# Designing a minibinder against a streptococcal reverse transcriptase-like protein

The target is a reverse transcriptase-like protein from Streptococcus, possibly a single domain of it.

Target sequence: MAKYILYTDGSFHHENHKKTVSAYIVLDEDGNLVCKGRSFVNPQKIGMQSSTMAELRAVIIGLKAIRKLDNDHLISVNVLTDYQGLPVFHKYLRRYKKNRHVKEIFKQRLKQAVWRWYYSNLMHTMKCYESMQKELQVTVSWVKAHSGNAWNNEVDQLAKRSIGKR

Starting binder sequence: MTKKENEEEASKKLDKLALETKEVVKTGDEKLRKEVYKKIQELKKEVKILNIEEKARDELEIVLSMLEIYVAPR

Backbone model:
Amino acid sequence: MAKYILYTDGSFHHENHKKTVSAYIVLDEDGNLVCKGRSFVNPQKIGMQSSTMAELRAVIIGLKAIRKLDNDHLISVNVLTDYQGLPVFHKYLRRYKKNRHVKEIFKQRLKQAVWRWYYSNLMHTMKCYESMQKELQVTVSWVKAHSGNAWNNEVDQLAKRSIGKR
Amino acid sequence: MTKKENEEEASKKLDKLALETKEVVKTGDEKLRKEVYKKIQELKKEVKILNIEEKARDELEIVLSMLEIYVAPR
């Protein structure tokens, strides 16, 4: 089994820039840099997403990068994030996506416009994440922002520099 | 209160939180984000012990978790 560490960060410029960036850094189990990258997203195309969607997308593109560079092994990835919403996304959504009640939960609520917005906004990301978890063993660990974790600081800077933040 | 009445009351609270969470996403208002996050955590605790059917509890917990994603701390 090949083991990787994945740092992720998302950045959204909601003032003068409509840019959204998702960034990732991949390490091997010994802590050596394997690869890093980022991807821009047009906010208009994905529904004027907050930094929340950039954070979730960063995980997806990071997992895809690992899968692309290593398709010869069973793969385990530990995702390290300073976004507390990712553990929530990982734990509850993964559990409930295996449960047919997810569709039933939204069925009656979709009569209201606000719930149609949530369904359309999040569902694509959920499907991508579920698809990646069929191929990779994914765990999520939280790290405190600005706590001296060098790689978490580096992925944060990669995202911010990509959208012109200092 | 009956199980059904409890479920309906919790559902109304959840619908209101959905609107407030969308306002957080729209505005980026950090003070509002903290307030809504706290309300979500409070309702999660209430739903855990509320006298309701287990299927309804599961559904409410999933939907609350989905809202939590948008307002969770960074």

Nothing here is measured: all structures and effects on binding are a model's predictions.

## Glu59Lys and Ser65Ala

Both mutations lie in the binder's third helix, where Glu59 rests against target Ile105 and Ser65 against target Tyr92. Predicted binding is essentially unchanged. Lysine and alanine keep the same partners, suggesting that neither contact depends much on the original charge or hydroxyl. The starting design remains the parent sequence, the best so far and the basis for the next variant.

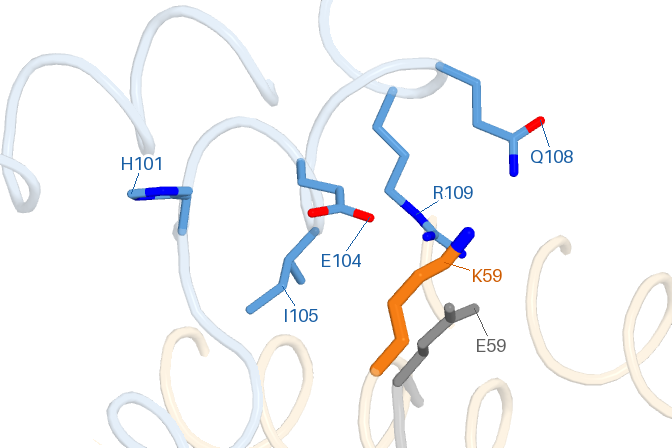
Glu59Lys near target Ile105 and Arg109, with the old side chain gray, the new one orange and target residues blue. In every panel, a dashed line is a polar contact in that particular model; some don't hold up in repeat predictions, and the text doesn't count them.

## Glu68Phe and Tyr70Ser

In the same helix, Glu68 touches target Val88, while Tyr70 lies against target Trp117, Tyr118 and Asn121, hydrogen bonding to the last. Together, the mutations are predicted to diminish binding. Phe68 still meets Val88. Ser70 forms hydrogen bonds to target Thr52 and Tyr118 but no longer reaches Trp117 or Asn121. Losing the tyrosine ring is a plausible cause, although either mutation could contribute.

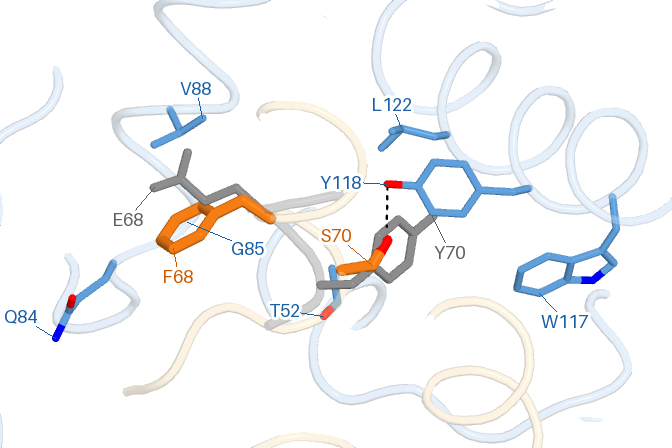
Glu68Phe and Tyr70Ser with target Val88, Thr52, Trp117 and Tyr118.

## Tyr70Lys

Here binder Tyr70 alone is replaced, at its site beside target Trp117, Tyr118 and Asn121. The mutation is computed to be unfavorable. Lysine touches target Tyr118 and Leu122 but gives up the other partners. A flexible, charged chain probably covers this largely aromatic surface less well than a broad ring does.

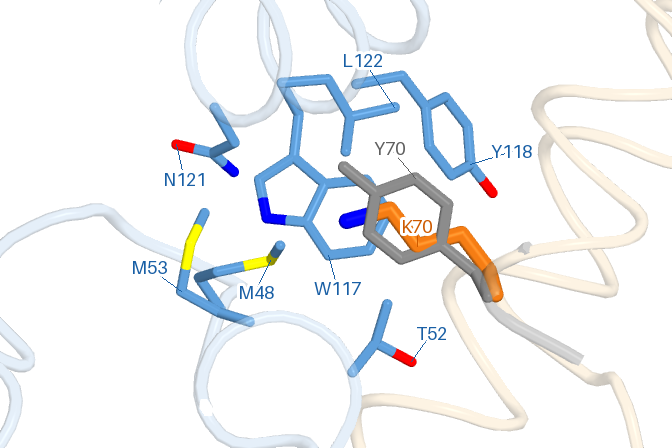
Tyr70Lys among target Trp117, Tyr118, Asn121 and Leu122.

## Ser65Gln

Binder Ser65, which contacts target Tyr92, becomes a longer polar residue. The effect is computed to be roughly neutral. Glutamine meets the same tyrosine without finding a new partner, so the added length seems to offer little. The parent sequence is still the starting design.

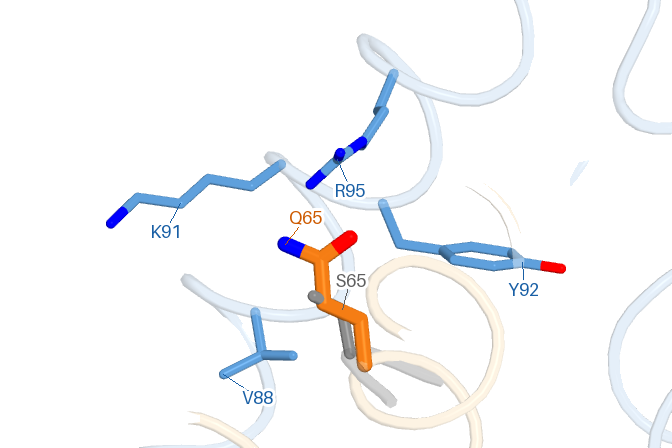
Ser65Gln near target Val88, Tyr92 and Arg95.

## Val63Phe and Pro73Leu

Val63, in the binder's third helix, sits against target Arg109 and Trp115. Pro73, in the C-terminal loop, leans on target Gln84 and shares a backbone hydrogen bond with it. This variant is predicted to boost binding and becomes the parent sequence.

Phe63 keeps valine's partners and also reaches target Ile105 and Phe106, while Leu73 retains only the backbone bond. The larger ring may fill hydrophobic space that valine leaves open, but this variant alone cannot separate the two mutations.

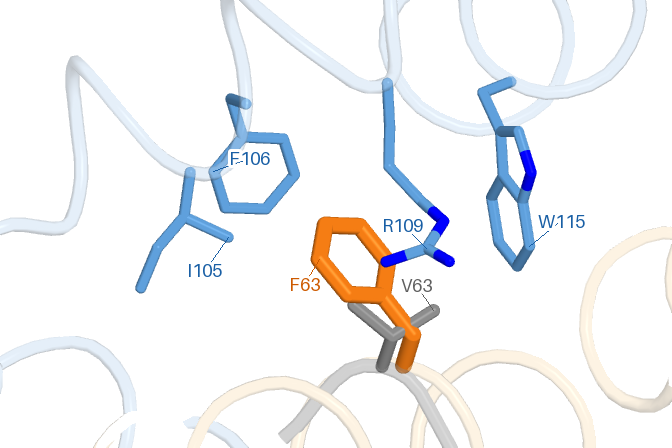
Val63Phe among target Ile105, Phe106, Arg109 and Trp115.

## Met66Tyr and Ala72Val

From the third helix, binder Met66 nestles among target Tyr92, Phe106, Trp115, Tyr118 and Leu122. Ala72, in the terminal loop, touches target Gln84. The pair leaves predicted binding about where it was. Tyr66 gains a hydrogen bond to Tyr92 but loses Trp115 and Tyr118, and Val72 adds contact with target Tyr83 and Gly85. Gains and losses may cancel, and neither mutation is kept.

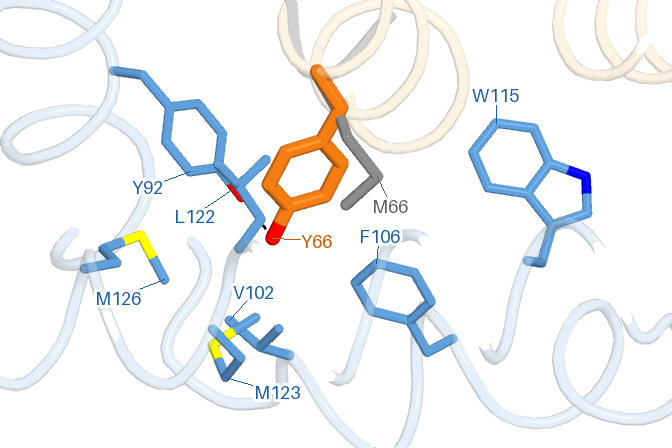
Met66Tyr among target Tyr92, Phe106, Trp115 and Leu122.

## Leu19Met and Arg74Leu

Leu19, in the binder's first helix, contacts target Val114. The terminal Arg74 forms salt bridges with target Asp9, Glu55 and Asp82. This combination is predicted to diminish binding sharply. The binder can no longer be placed with confidence, so its new contacts are unknown. Removing a positive charge from an acidic cluster is the more drastic chemical change and the likelier cause, though neither mutation is tested alone.

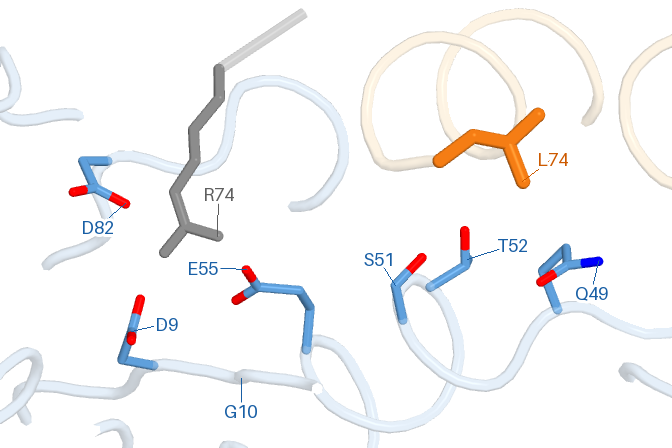
Arg74Leu near target Asp9, Glu55 and Asp82, with the variant overlaid on the parent's pose.

## Asp15Tyr

Asp15, also in the binder's first helix, makes a salt bridge to target Arg109 and hydrogen bonds to target Gln112 and Trp115. Tyrosine here is computed to be unfavorable. Its ring lies against Gln112 and target Val114 but makes none of those polar bonds. The new packing apparently cannot replace what the carboxylate supplies.

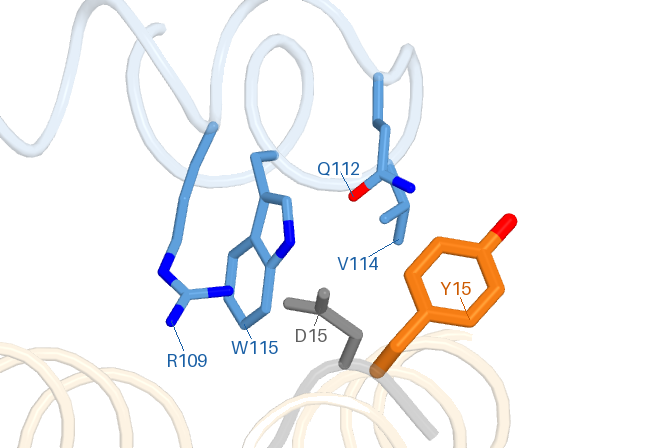
Asp15Tyr with target Arg109, Gln112, Val114 and Trp115.

## Leu14Val and Asp15Ser

These neighboring binder residues both become smaller. In the parent sequence, Leu14 rests on target Trp115, and Asp15 bonds to target Arg109, Gln112 and Trp115. The double mutation is predicted to diminish binding. Val14 still meets Trp115, whereas Ser15 only grazes aspartate's partners. Serine is probably too short, and it lacks the charge, but the smaller valine may also play a part.

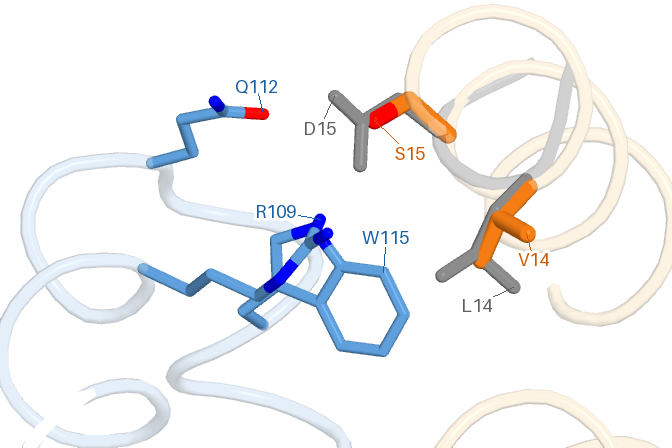
Leu14Val and Asp15Ser beside target Arg109, Gln112 and Trp115.

## Ser65Asn

Asparagine replaces binder Ser65, which still lies against target Tyr92. Binding is predicted to stay much the same, and the mutation is not retained. Asparagine preserves the tyrosine contact, as alanine and glutamine do, which suggests a position tolerant of small or neutral polar side chains.

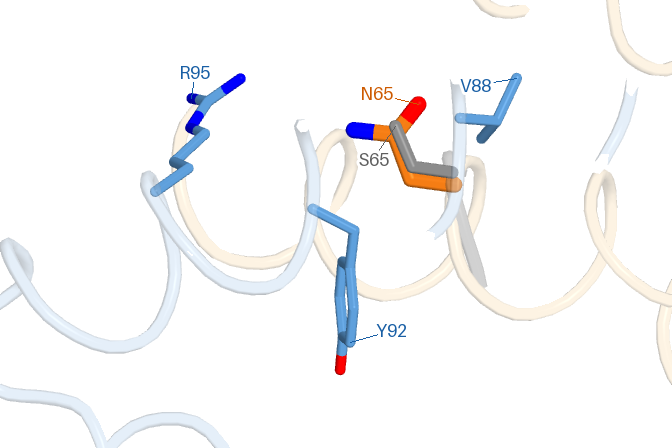
Ser65Asn near target Val88, Tyr92 and Arg95.

## Asp15Glu

This mutation lengthens binder Asp15 by a methylene group, keeping the carboxylate that engages target Arg109, Gln112 and Trp115. The change is computed to be unfavorable. Glutamate holds the salt bridge to Arg109 but loses the hydrogen bonds to Gln112 and Trp115. Charge alone therefore seems insufficient: the carboxylate probably has to sit at aspartate's distance from the backbone.

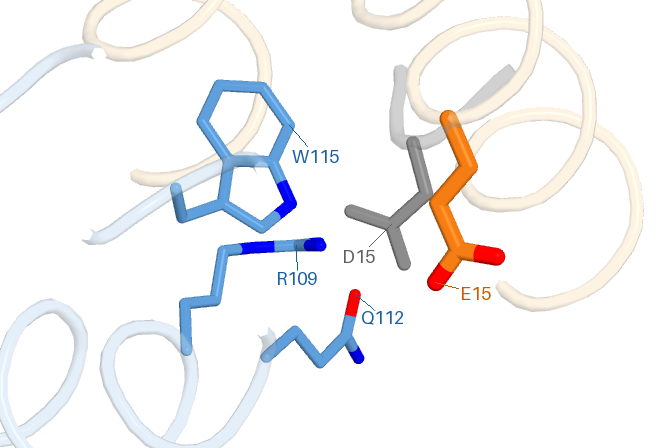
Asp15Glu beside target Arg109, Gln112 and Trp115.

## Leu73Pro

Binder Leu73, whose backbone hydrogen bonds to that of target Gln84, reverts to proline. The reversion is predicted to boost binding and gives a new parent sequence. Proline keeps the bond and restores packing against Gln84, and its ring may also stiffen the loop.

The parent sequence now differs from the start only by Val63Phe. The earlier predicted gain can thus be credited to phenylalanine, with Pro73Leu working against it.

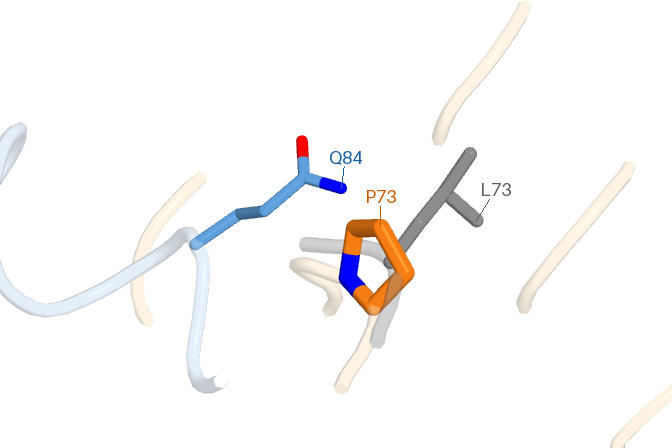
Leu73Pro beside target Gln84.

## Asp15Val

In the current parent sequence, binder Asp15 forms a salt bridge with target Arg109 and a hydrogen bond with target Trp115. Valine is computed to be strongly unfavorable. It touches only target Leu110, and the loss spreads along the helix: binder Leu14 and Ala18 both come away from Trp115. A branched, nonpolar side chain cannot make aspartate's bonds and may also disturb how the helix sits.

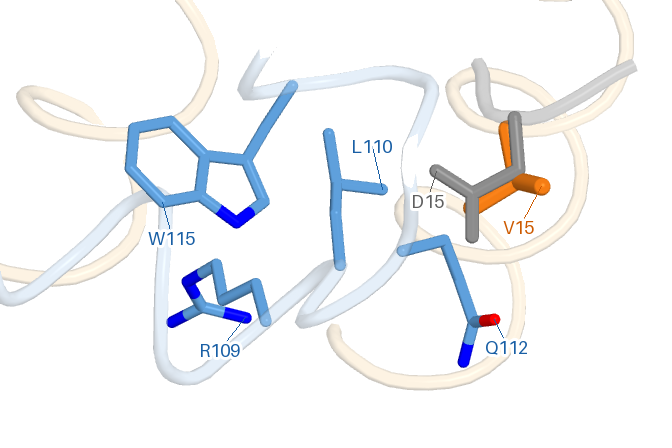
Asp15Val with target Arg109, Leu110, Gln112 and Trp115.

## Asp15Arg

This variant reverses the charge of binder Asp15, the partner of target Arg109 and Trp115. The model predicts diminished binding. Arginine finds a hydrogen bond to target Gln112 but loses both original interactions, and it may be repelled by Arg109. As with the other replacements, the likely problem is the absence of a short, well-placed carboxylate.

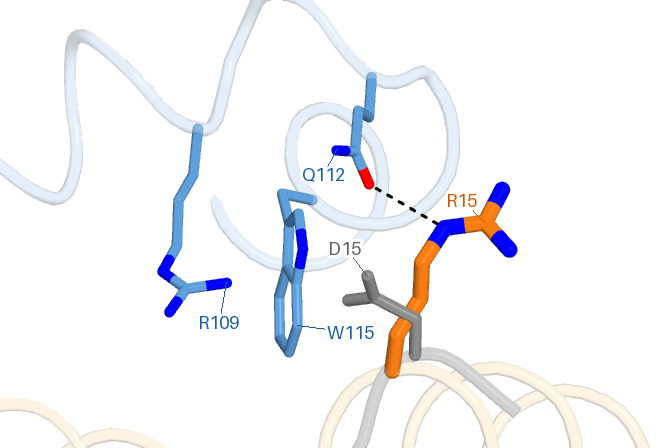
Asp15Arg beside target Arg109, Gln112 and Trp115.

## Tyr70His

Binder Tyr70 now contacts target Met48, Tyr118 and Leu122, and hydrogen bonds to the backbone of Tyr118. Exchanging it for histidine is computed to be unfavorable. The smaller ring touches Met48, Tyr118 and target Thr52, but loses Leu122 and the hydrogen bond. Taken with serine and lysine, this suggests that the site prefers tyrosine's combination of breadth and reach.

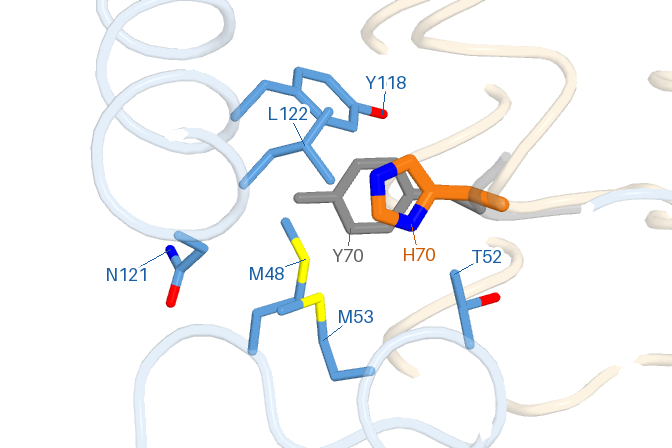
Tyr70His among target Met48, Thr52, Tyr118 and Leu122.

## Lys22Arg

Lys22, in the binder's first helix, lies against target Trp117, while its backbone hydrogen bonds to target Tyr118. Arginine makes little difference to predicted binding and is not carried forward. It keeps both interactions and adds contact with target Val114, but one long, positive side chain seems to serve about as well as the other.

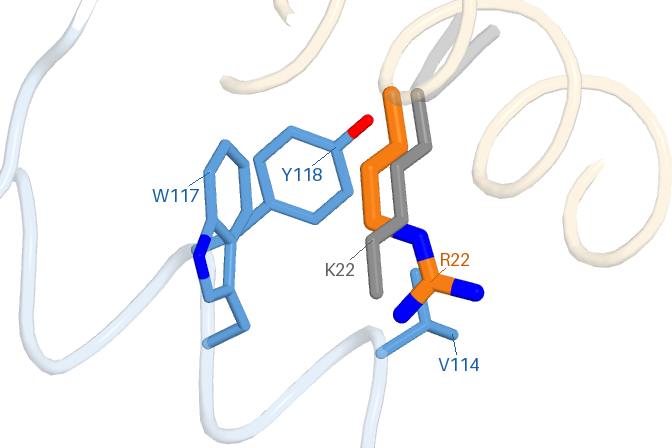
Lys22Arg with target Val114, Trp117 and Tyr118.

## Lys22Phe

An aromatic ring replaces binder Lys22 at the same site, beside target Trp117 and Tyr118. This mutation is predicted to boost binding and is kept. Phenylalanine preserves the backbone hydrogen bond and packs against target Val114, Trp117 and Tyr118. Nearby, binder Tyr70 regains contact with Trp117 and its hydrogen bond to target Asn121. Since arginine also reaches Val114 without a clear benefit, the gain probably comes from fitting a nonpolar ring against this aromatic patch.

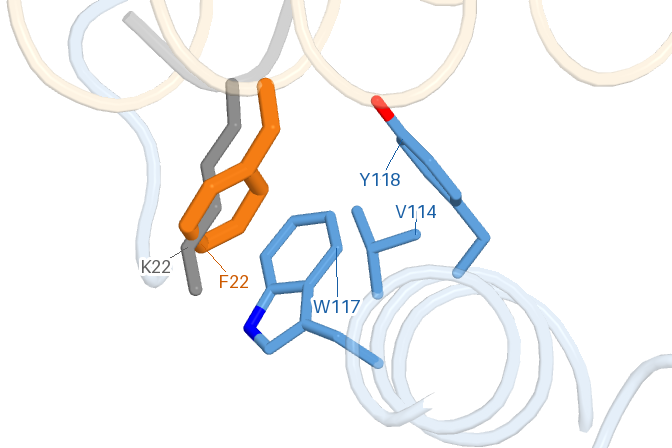
Lys22Phe with target Val114, Trp117 and Tyr118.

## The resulting design

The best design carries Lys22Phe and Val63Phe. Its interface is modelled with confidence, and it is predicted to bind far better than the starting design.

Final binder sequence: MTKKENEEEASKKLDKLALETFEVVKTGDEKLRKEVYKKIQELKKEVKILNIEEKARDELEIFLSMLEIYVAPR

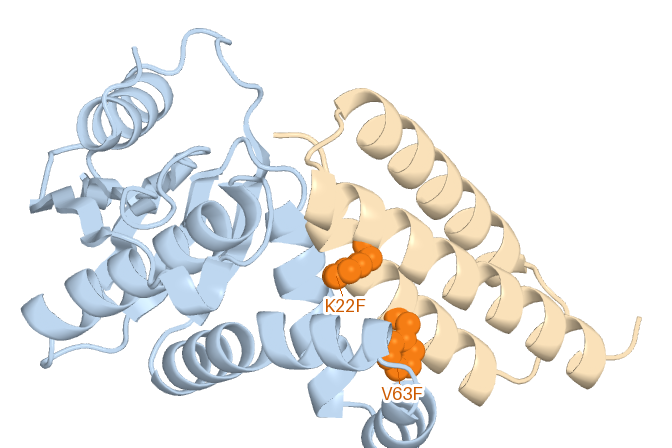
The whole complex, with the target pale blue, the binder pale orange and the side chains of Lys22Phe and Val63Phe as orange spheres.

## What this target wants from a binder

The predictions favor aromatic side chains around target Trp115, Trp117 and Tyr118. Binder position 63 does best with phenylalanine, which extends to target Ile105 and Phe106. Position 22 prefers phenylalanine to a positive residue, and position 70 prefers tyrosine to lysine or histidine. Binder Leu14, Met66 and Leu67 supply further nonpolar packing.

Beside this patch, the predictions favor aspartate at binder position 15, bonded to target Arg109, Gln112 and Trp115. Every replacement tried there is computed to be unfavorable, even glutamate, and valine most of all.

In the binder's terminal loop, proline is preferred to leucine at position 73. Arg74 is probably worth keeping near the target's acidic cluster, although its modelled partners vary and it is never mutated alone. Position 65, and perhaps 59, appears tolerant.

The changes to avoid are those that move or remove the carboxylate at 15, shrink or remove the ring at 70, or make the terminal residue nonpolar, the last on less certain evidence.